Designing a helical minibinder for a Nitratifractor PH domain-containing protein

A surface rich in leucine and isoleucine, bordered by tyrosines and charged residues, poses a chemical problem. A binder must cover the oily parts closely without stranding polar groups away from water. Here that surface belonged to a PH domain-containing protein from Nitratifractor, and the binder was a 64-residue chain with two helices. All structures and effects described below were computed, and none was measured.

Target sequence: MIRRLKDKTLSRGLALALNSRIEKYGRILDLQLDSRNKRLELELLLNGETDPLQVQIENYEVREEAGHWYLLAKELKSSREWIDTLAREYLSQRPLEIPERYARMLKMVI

Starting binder sequence: SNEEEFKKIIELIVYNVIRIVVYSELLQSGGISEETEEELKEDLDEAIDDLVELIEMLIEEINQ

Modelled complex:
């Protein structure tokens, strides 16, 4: 229950923060975090386009490998098939490294 | 070659979005020291700036 309220507050805050910075390129129409299921949904309307880009990231996690810590996304789906194809080929190969201090704390929170 | 550039940009966008989300969750957890909170806020701001730059790069790549 408290996690659902935090997810709603975070989703609204992130959309506002991002929209204040990406105004030249587009606008986030919707952002929904489900931290229990490690799922993020995003709807982005790029300037000059009429159809929003819809993106879903699923089963994100923090993983340790050989003393280094990484963010990993296991699945990405989008409303643009070429993005799906490229992301599916690439996401599992080069996860983003993050500081160990954050990773250890993140594993206790998420 | 252009396909490889698209792959790099999309990969980095996805992971920076996740970075922003999980760092924000950590900030809201309430269990971190003041020093770590300040550092995390700076890193979160950097992640947002990185994402904005990647979005610009993606748009430029599409328009080529």
């Amino acid at each position: 229950m408290i996690r659902r309220l935090k997810d709603k507050t975070l989703s609204r805050g992130l959309a506002l923060a991002l929209n204040s910075r990406i105004e030249k390129y587009g606008r986030i129409l919707d952002l929904q975090l489900d931290s229990r299921n490690k799922r993020l949904e995003l709807e982005l309307l790029l300037n000059g386009e009429t159809d929003p880009l819809q993106v879903q990231i699923e089963n994100y996690e923090v993983r340790e490998e050989a003393g280094h810590w990484y963010l990993l996304a296991k699945e990405l789906k989008s409303s643009r098939e070429w993005i799906d194809t490229l992301a599916r080929e690439y996401l599992s190969q080069r996860p983003l490294e993050i500081p160990e201090r954050y990773a250890r704390m993140l594993k206790m929170v998420i | 070659s252009n396909e490889e550039e698209f792959k790099k940009i999309i990969e980095l966008i996805v992971y920076n979005v996740i970075r922003i989300v999980v760092y924000s969750e950590l900030l809201q957890s309430g269990g971190i020291s003041e020093e770590t909170e300040e550092e995390l806020k700076e890193d979160l701001d950097e992640a947002i700036d990185d994402l904005v730059e990647l979005i610009e790069m993606l748009i430029e790549e599409i328009n080529q």

Each design was compared with the working design, the best one so far, which at first was the starting binder. Mutations always refer to the binder.

The first design carried Leu40Phe + Asp45Tyr + Asp49Glu. Binder Leu40 had rested against target Tyr102, and both aspartates had formed salt bridges with target Arg21. The mutations made predicted binding much weaker, and the complex could not be modelled reliably. Lost charge or added bulk may have contributed, but the effects could not be separated.

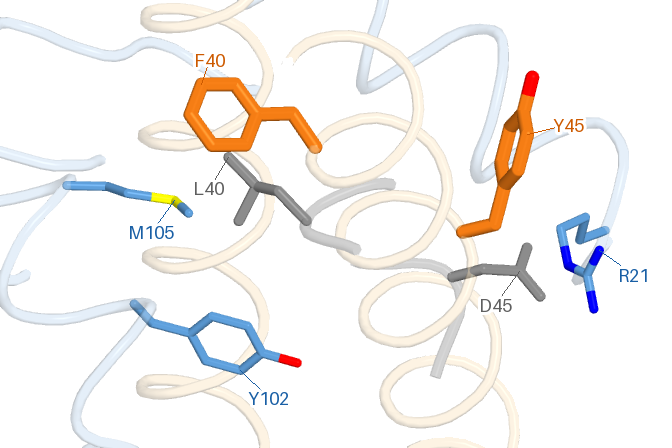
Leu40Phe and Asp45Tyr near target Arg21, Tyr102 and Met105, with old side chains in gray, new ones in orange and target residues in blue. Each close-up shows one of several predicted models, with close polar atoms joined by dashes; a bond that most other predictions lack is treated as absent in the text.

Next came Tyr15Arg + Leu40Ala. Binder Tyr15 had lain among target Leu71, Leu72, Ala73, Leu91, Pro95 and Leu96, hydrogen bonding to the Leu91 backbone, while binder Leu40 met target Tyr102. With this pair, the binder's hold was expected to loosen. Its placement was uncertain, and neither mutation could be singled out.

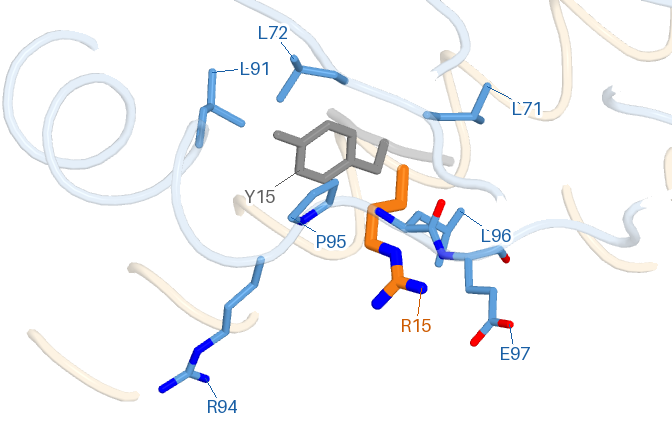
Tyr15Arg, laid onto the earlier design's pose, near target Leu71, Leu91, Arg94 and Leu96.

Ile59Asn changed a second-helix residue that had leaned on target Tyr25. The prediction pointed to a poorer binder. No dependable pose emerged, but a small polar amide probably covers an aromatic ring less well than isoleucine does.

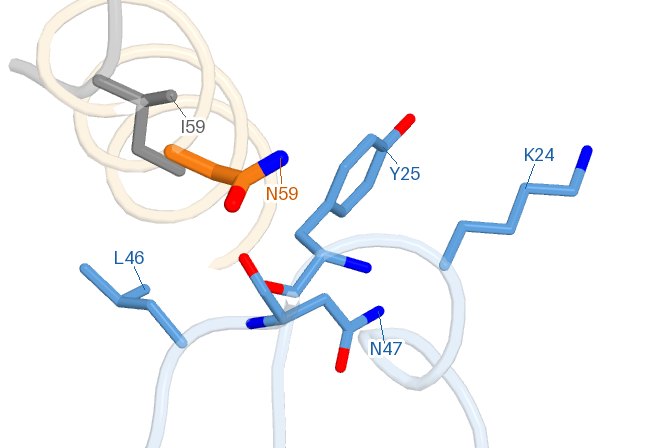
Ile59Asn beside target Lys24, Tyr25, Leu46 and Asn47.

Val21Glu altered a first-helix contact with target Leu33 and Leu40. It weakened predicted binding and left the pose in doubt. Burying a carboxylate among leucines would cost it its surrounding water, a likely explanation.

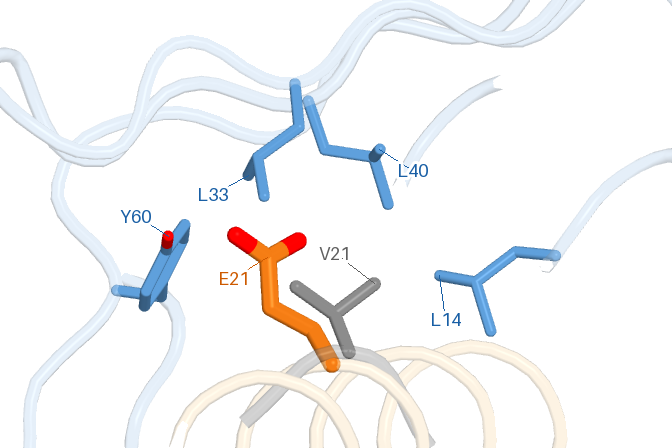
Val21Glu, laid onto the earlier design's pose, near target Leu14, Leu33, Leu40 and Tyr60.

In Arg19Lys + Ser24Arg, the original arginine had touched target Leu71 and Leu96, and the serine target Leu10. With both mutations present, the modelled grip slackened. The new contacts could not be trusted, so the cause remained open.

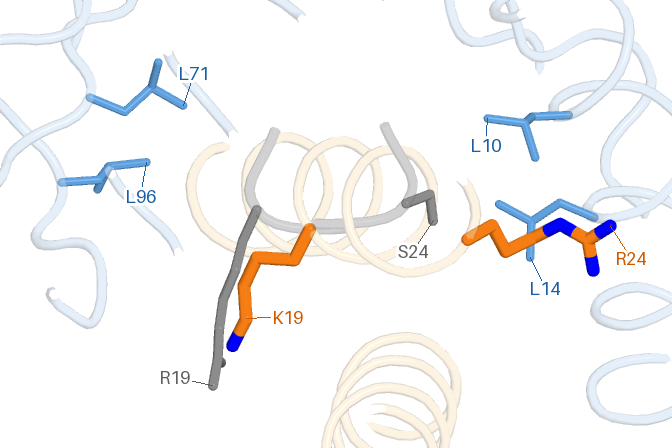
Ser24Arg and Arg19Lys with target Leu10, Leu14, Leu71 and Leu96.

Val22Ala shortened a side chain nestled among target Tyr60, Leu71 and Leu106. The computed verdict was a worse binder, with no well-defined pose. Removing valine's methyl groups plausibly left a hydrophobic pocket underfilled.

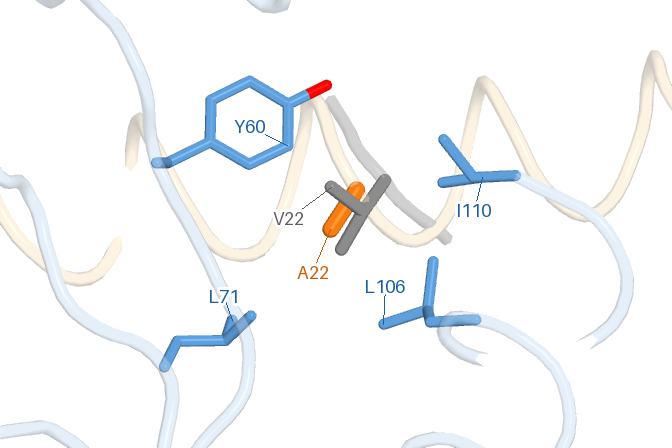
Val22Ala among target Tyr60, Leu71, Leu106 and Ile110.

Lys8Met + Val17Ala changed residues that had only grazed the target, the lysine at Tyr90 and Arg94 and the valine at Leu40 and Ile57. Predicted binding became weaker and the binder's position unclear. Such faint original contacts did not explain the result.

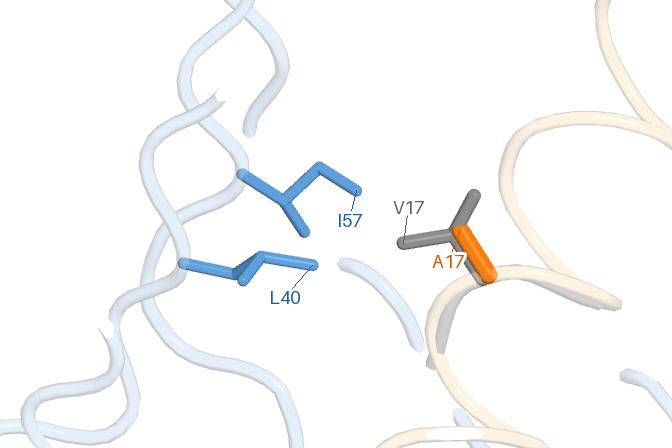
Val17Ala near target Leu40 and Ile57.

The next design combined Glu11Ile + Ile18Met + Ser29Glu. Binder Glu11 had touched target Tyr90 and Arg94, hydrogen bonding to the latter's backbone. Binder Ile18 had contacted target Ile57, Tyr60, Leu71 and Ala73, and binder Ser29 had met target Val109. Together the mutations were expected to tighten the hold, and this became the working design.

The new isoleucine lay against target Leu86, Ala87 and Tyr90, the methionine exchanged target Ala73 for Leu72, and the glutamate stayed by target Val109. Binder Tyr15 meanwhile lost target Leu71 and Leu72. Replacing a charge with hydrocarbon beside a nonpolar patch may have helped, although no mutation was tested alone.

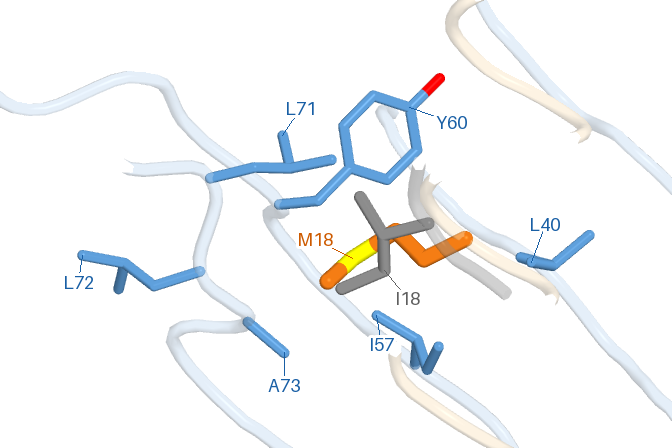
Ile18Met among target Leu40, Ile57, Tyr60, Leu71, Leu72 and Ala73.

Lys7Arg + Ile62Lys followed. Binder Lys7 had rested on target Trp82 and Leu86, while binder Ile62 had brushed target Leu46 and Glu49. The prediction indicated a better binder, and both mutations were carried forward. The arginine kept the same neighbors, and the new lysine formed a salt bridge with target Glu49. That charge pair was a plausible, though unisolated, source of the gain.

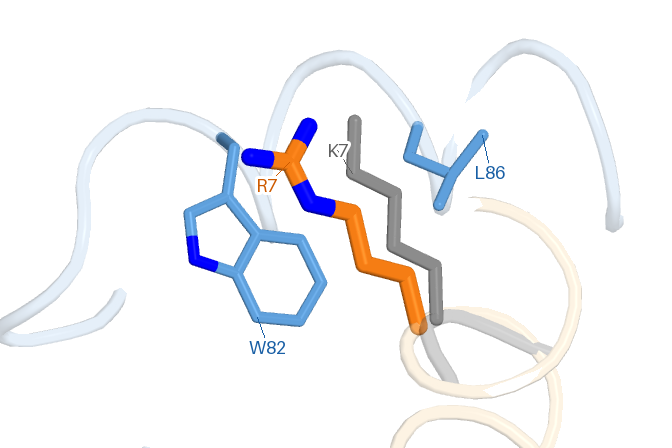
Lys7Arg beside target Trp82 and Leu86.

Asp45Glu lengthened a second-helix side chain already salt-bridged to target Arg21. It strengthened predicted binding and joined the working design. The bridge persisted, and binder Glu39 gained contact with target Arg101. Glutamate's extra methylene may have eased the pairing, and glutamate also generally suits helices better than aspartate.

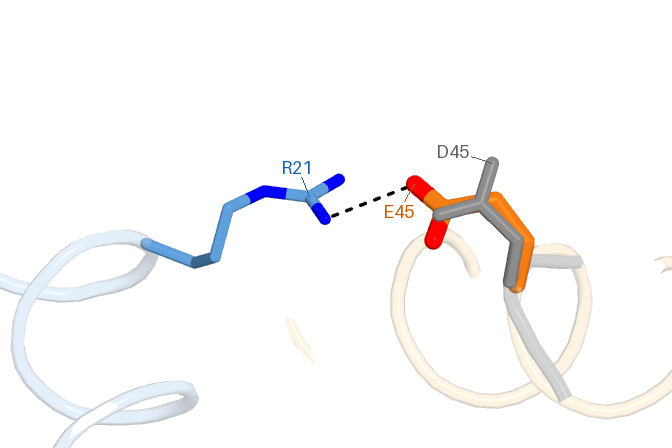
Asp45Glu beside target Arg21.

Glu45Asn then put a neutral amide in place of that same partner of target Arg21. With it, the hold was predicted to loosen, so glutamate stayed. Asparagine scarcely reached the arginine, and contacts around target Tyr102 shifted. Since aspartate and glutamate had both formed the bridge, negative charge seemed to matter here.

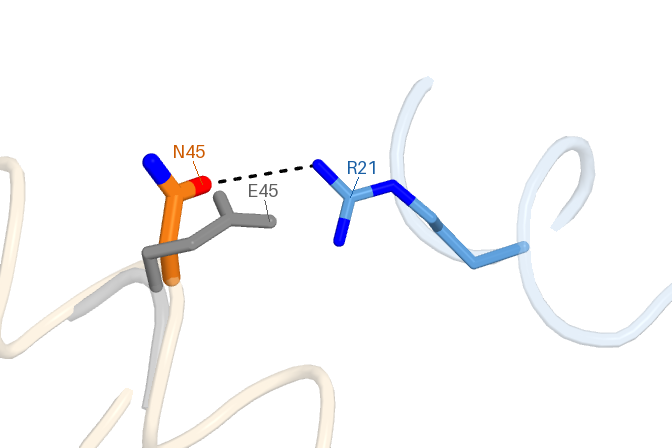
Glu45Asn beside target Arg21.

Tyr15Arg returned, this time alone. By now the tyrosine touched target Leu91 and Leu96 and hydrogen bonded to the backbone of target Arg94. The computed result was a better binder, which became the working design. Arginine retained the hydrogen bond but gave up the leucine contacts, while distant binder Ile59 picked up target Leu46. These contacts did not clearly explain the gain. The earlier setback could have reflected either the accompanying Leu40Ala or the different surrounding sequence.

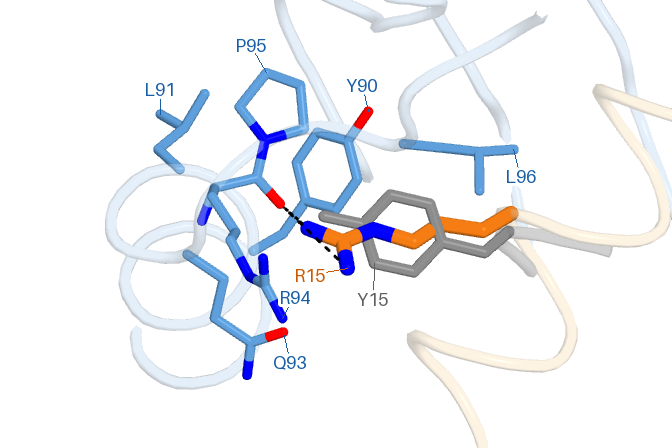
Tyr15Arg near target Tyr90, Leu91, Arg94, Pro95 and Leu96.

Ser24Tyr enlarged a first-helix residue lying against target Leu10 and Leu14. It made predicted binding weaker and was dropped. The ring touched the same leucines, but neighboring binder Glu25 lost target Leu33, suggesting that the bulk nudged the helix out of place.

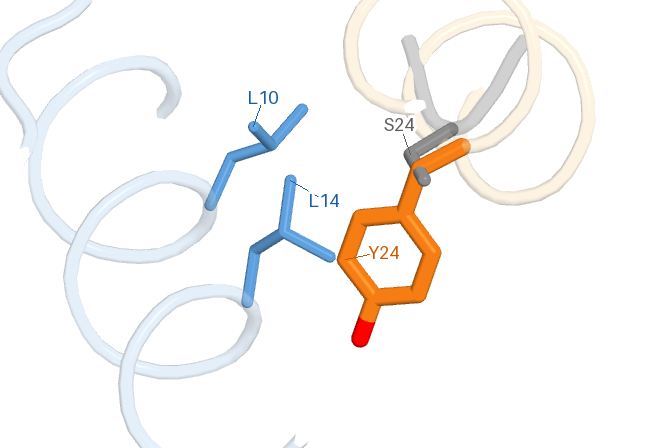
Ser24Tyr beside target Leu10 and Leu14.

In Gln28Phe + Ile55Leu, the glutamine had contacted target Lys6, and the isoleucine target Ile22, Tyr25 and Leu44. With this pair the modelled grip tightened, and both mutations were kept. Phenylalanine spread across target Lys6, Thr9 and Leu10, whereas leucine retained target Ile22 and Tyr25 but lost Leu44. The ring's broader coverage may have helped, though other contacts shifted too and the credit could not be divided.

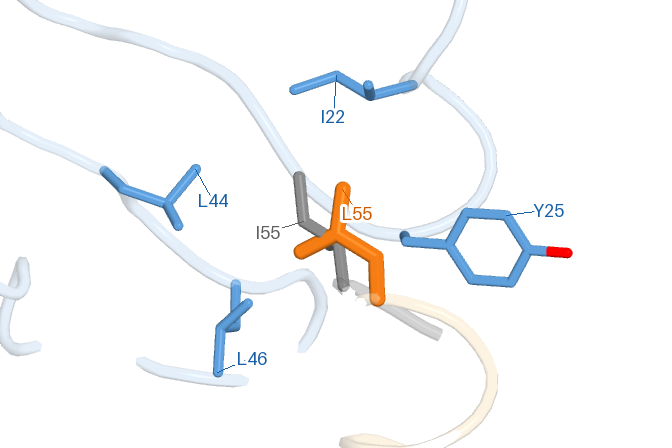
Ile55Leu near target Ile22, Tyr25, Leu44 and Leu46.

Arg19Lys + Ser24Tyr + Ile59Asn changed residues touching target Leu96, Leu14 and Tyr25, respectively. The prediction was for a worse binder, leaving the working design unchanged. Each replacement kept its partner, and the tyrosine added target Leu10, but binder Met18, Val22 and Tyr23 lost contact with target Tyr60, Ile110 and Leu106, respectively. Ser24Tyr and Ile59Asn had each been unfavorable alone, so the lysine's role remained unknown.

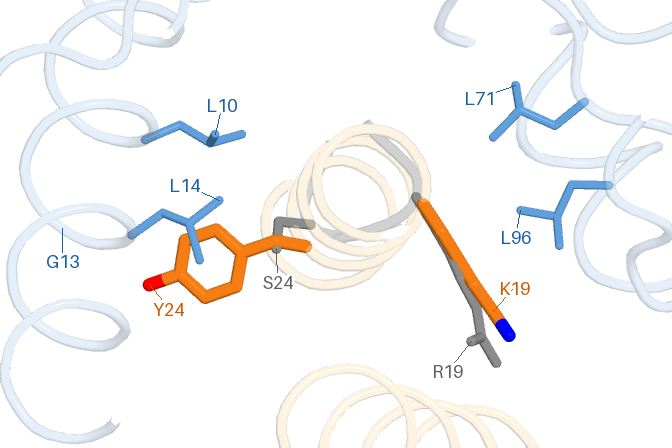
Ser24Tyr and Arg19Lys with target Leu10, Gly13, Leu14, Leu71 and Leu96.

Another design carried Val22Ala + Ser24Tyr + Ile32Phe. The valine had sat among target Tyr60, Leu71, Leu106 and Ile110, the serine against target Leu14, and the loop isoleucine against target Met105. Predicted binding weakened, and the mutations were not kept. Alanine reached only target Leu106, tyrosine touched target Leu10, Gly13 and Leu14, and phenylalanine remained on target Met105. An underfilled pocket and a crowded position 24 would both fit the earlier single mutations.

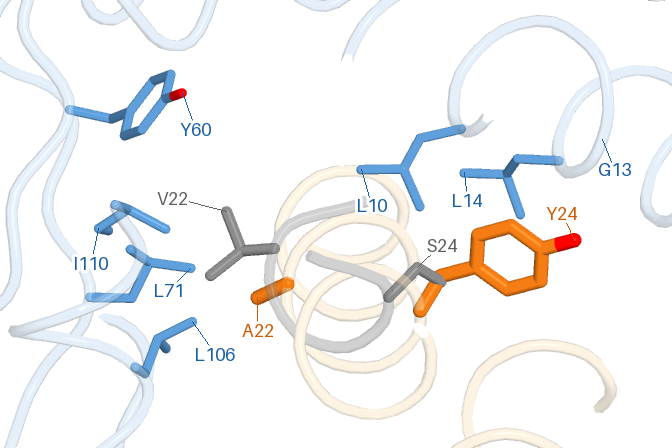
Val22Ala and Ser24Tyr with target Leu10, Leu14, Tyr60, Leu71, Leu106 and Ile110.

The best design overall therefore carried Lys7Arg + Glu11Ile + Tyr15Arg + Ile18Met + Gln28Phe + Ser29Glu + Asp45Glu + Ile55Leu + Ile62Lys. It was predicted to bind far better than the starting binder, and its interface was modelled with confidence.

Final binder sequence: SNEEEFRKIIILIVRNVMRIVVYSELLFEGGISEETEEELKEDLEEAIDDLVELLEMLIEEKNQ

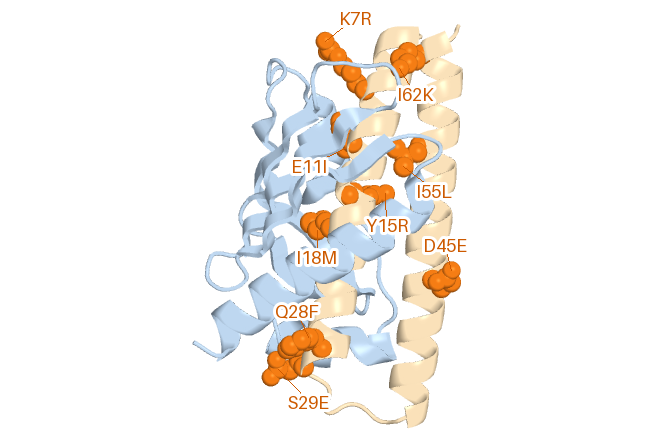
The whole final complex, with the target in pale blue, the binder in pale orange and side chains that differ from the start as orange spheres.

For this target, the predictions favor a largely hydrophobic face on the binder's first helix. Binder Val21 covered target Leu14, Leu33 and Leu40, while binder Val22 filled the pocket by target Tyr60, Leu71, Leu106 and Ile110. Binder Ile11, Met18 and Phe28 extended that face, though their support came only from combined mutations. On the second helix, the predictions favor a nonpolar residue at position 59 against target Tyr25.

Around this core, they favor glutamate at binder position 45 facing target Arg21 and, in the later sequence, arginine at position 15 bonding to the backbone near target Arg94. Lysine at binder position 62 opposite target Glu49 has more tentative support. The changes they disfavor on the binder are a buried acid at position 21, a shortened side chain at 22, a bulky one in place of serine at 24, loss of the negative charge at 45 and a small polar residue at 59.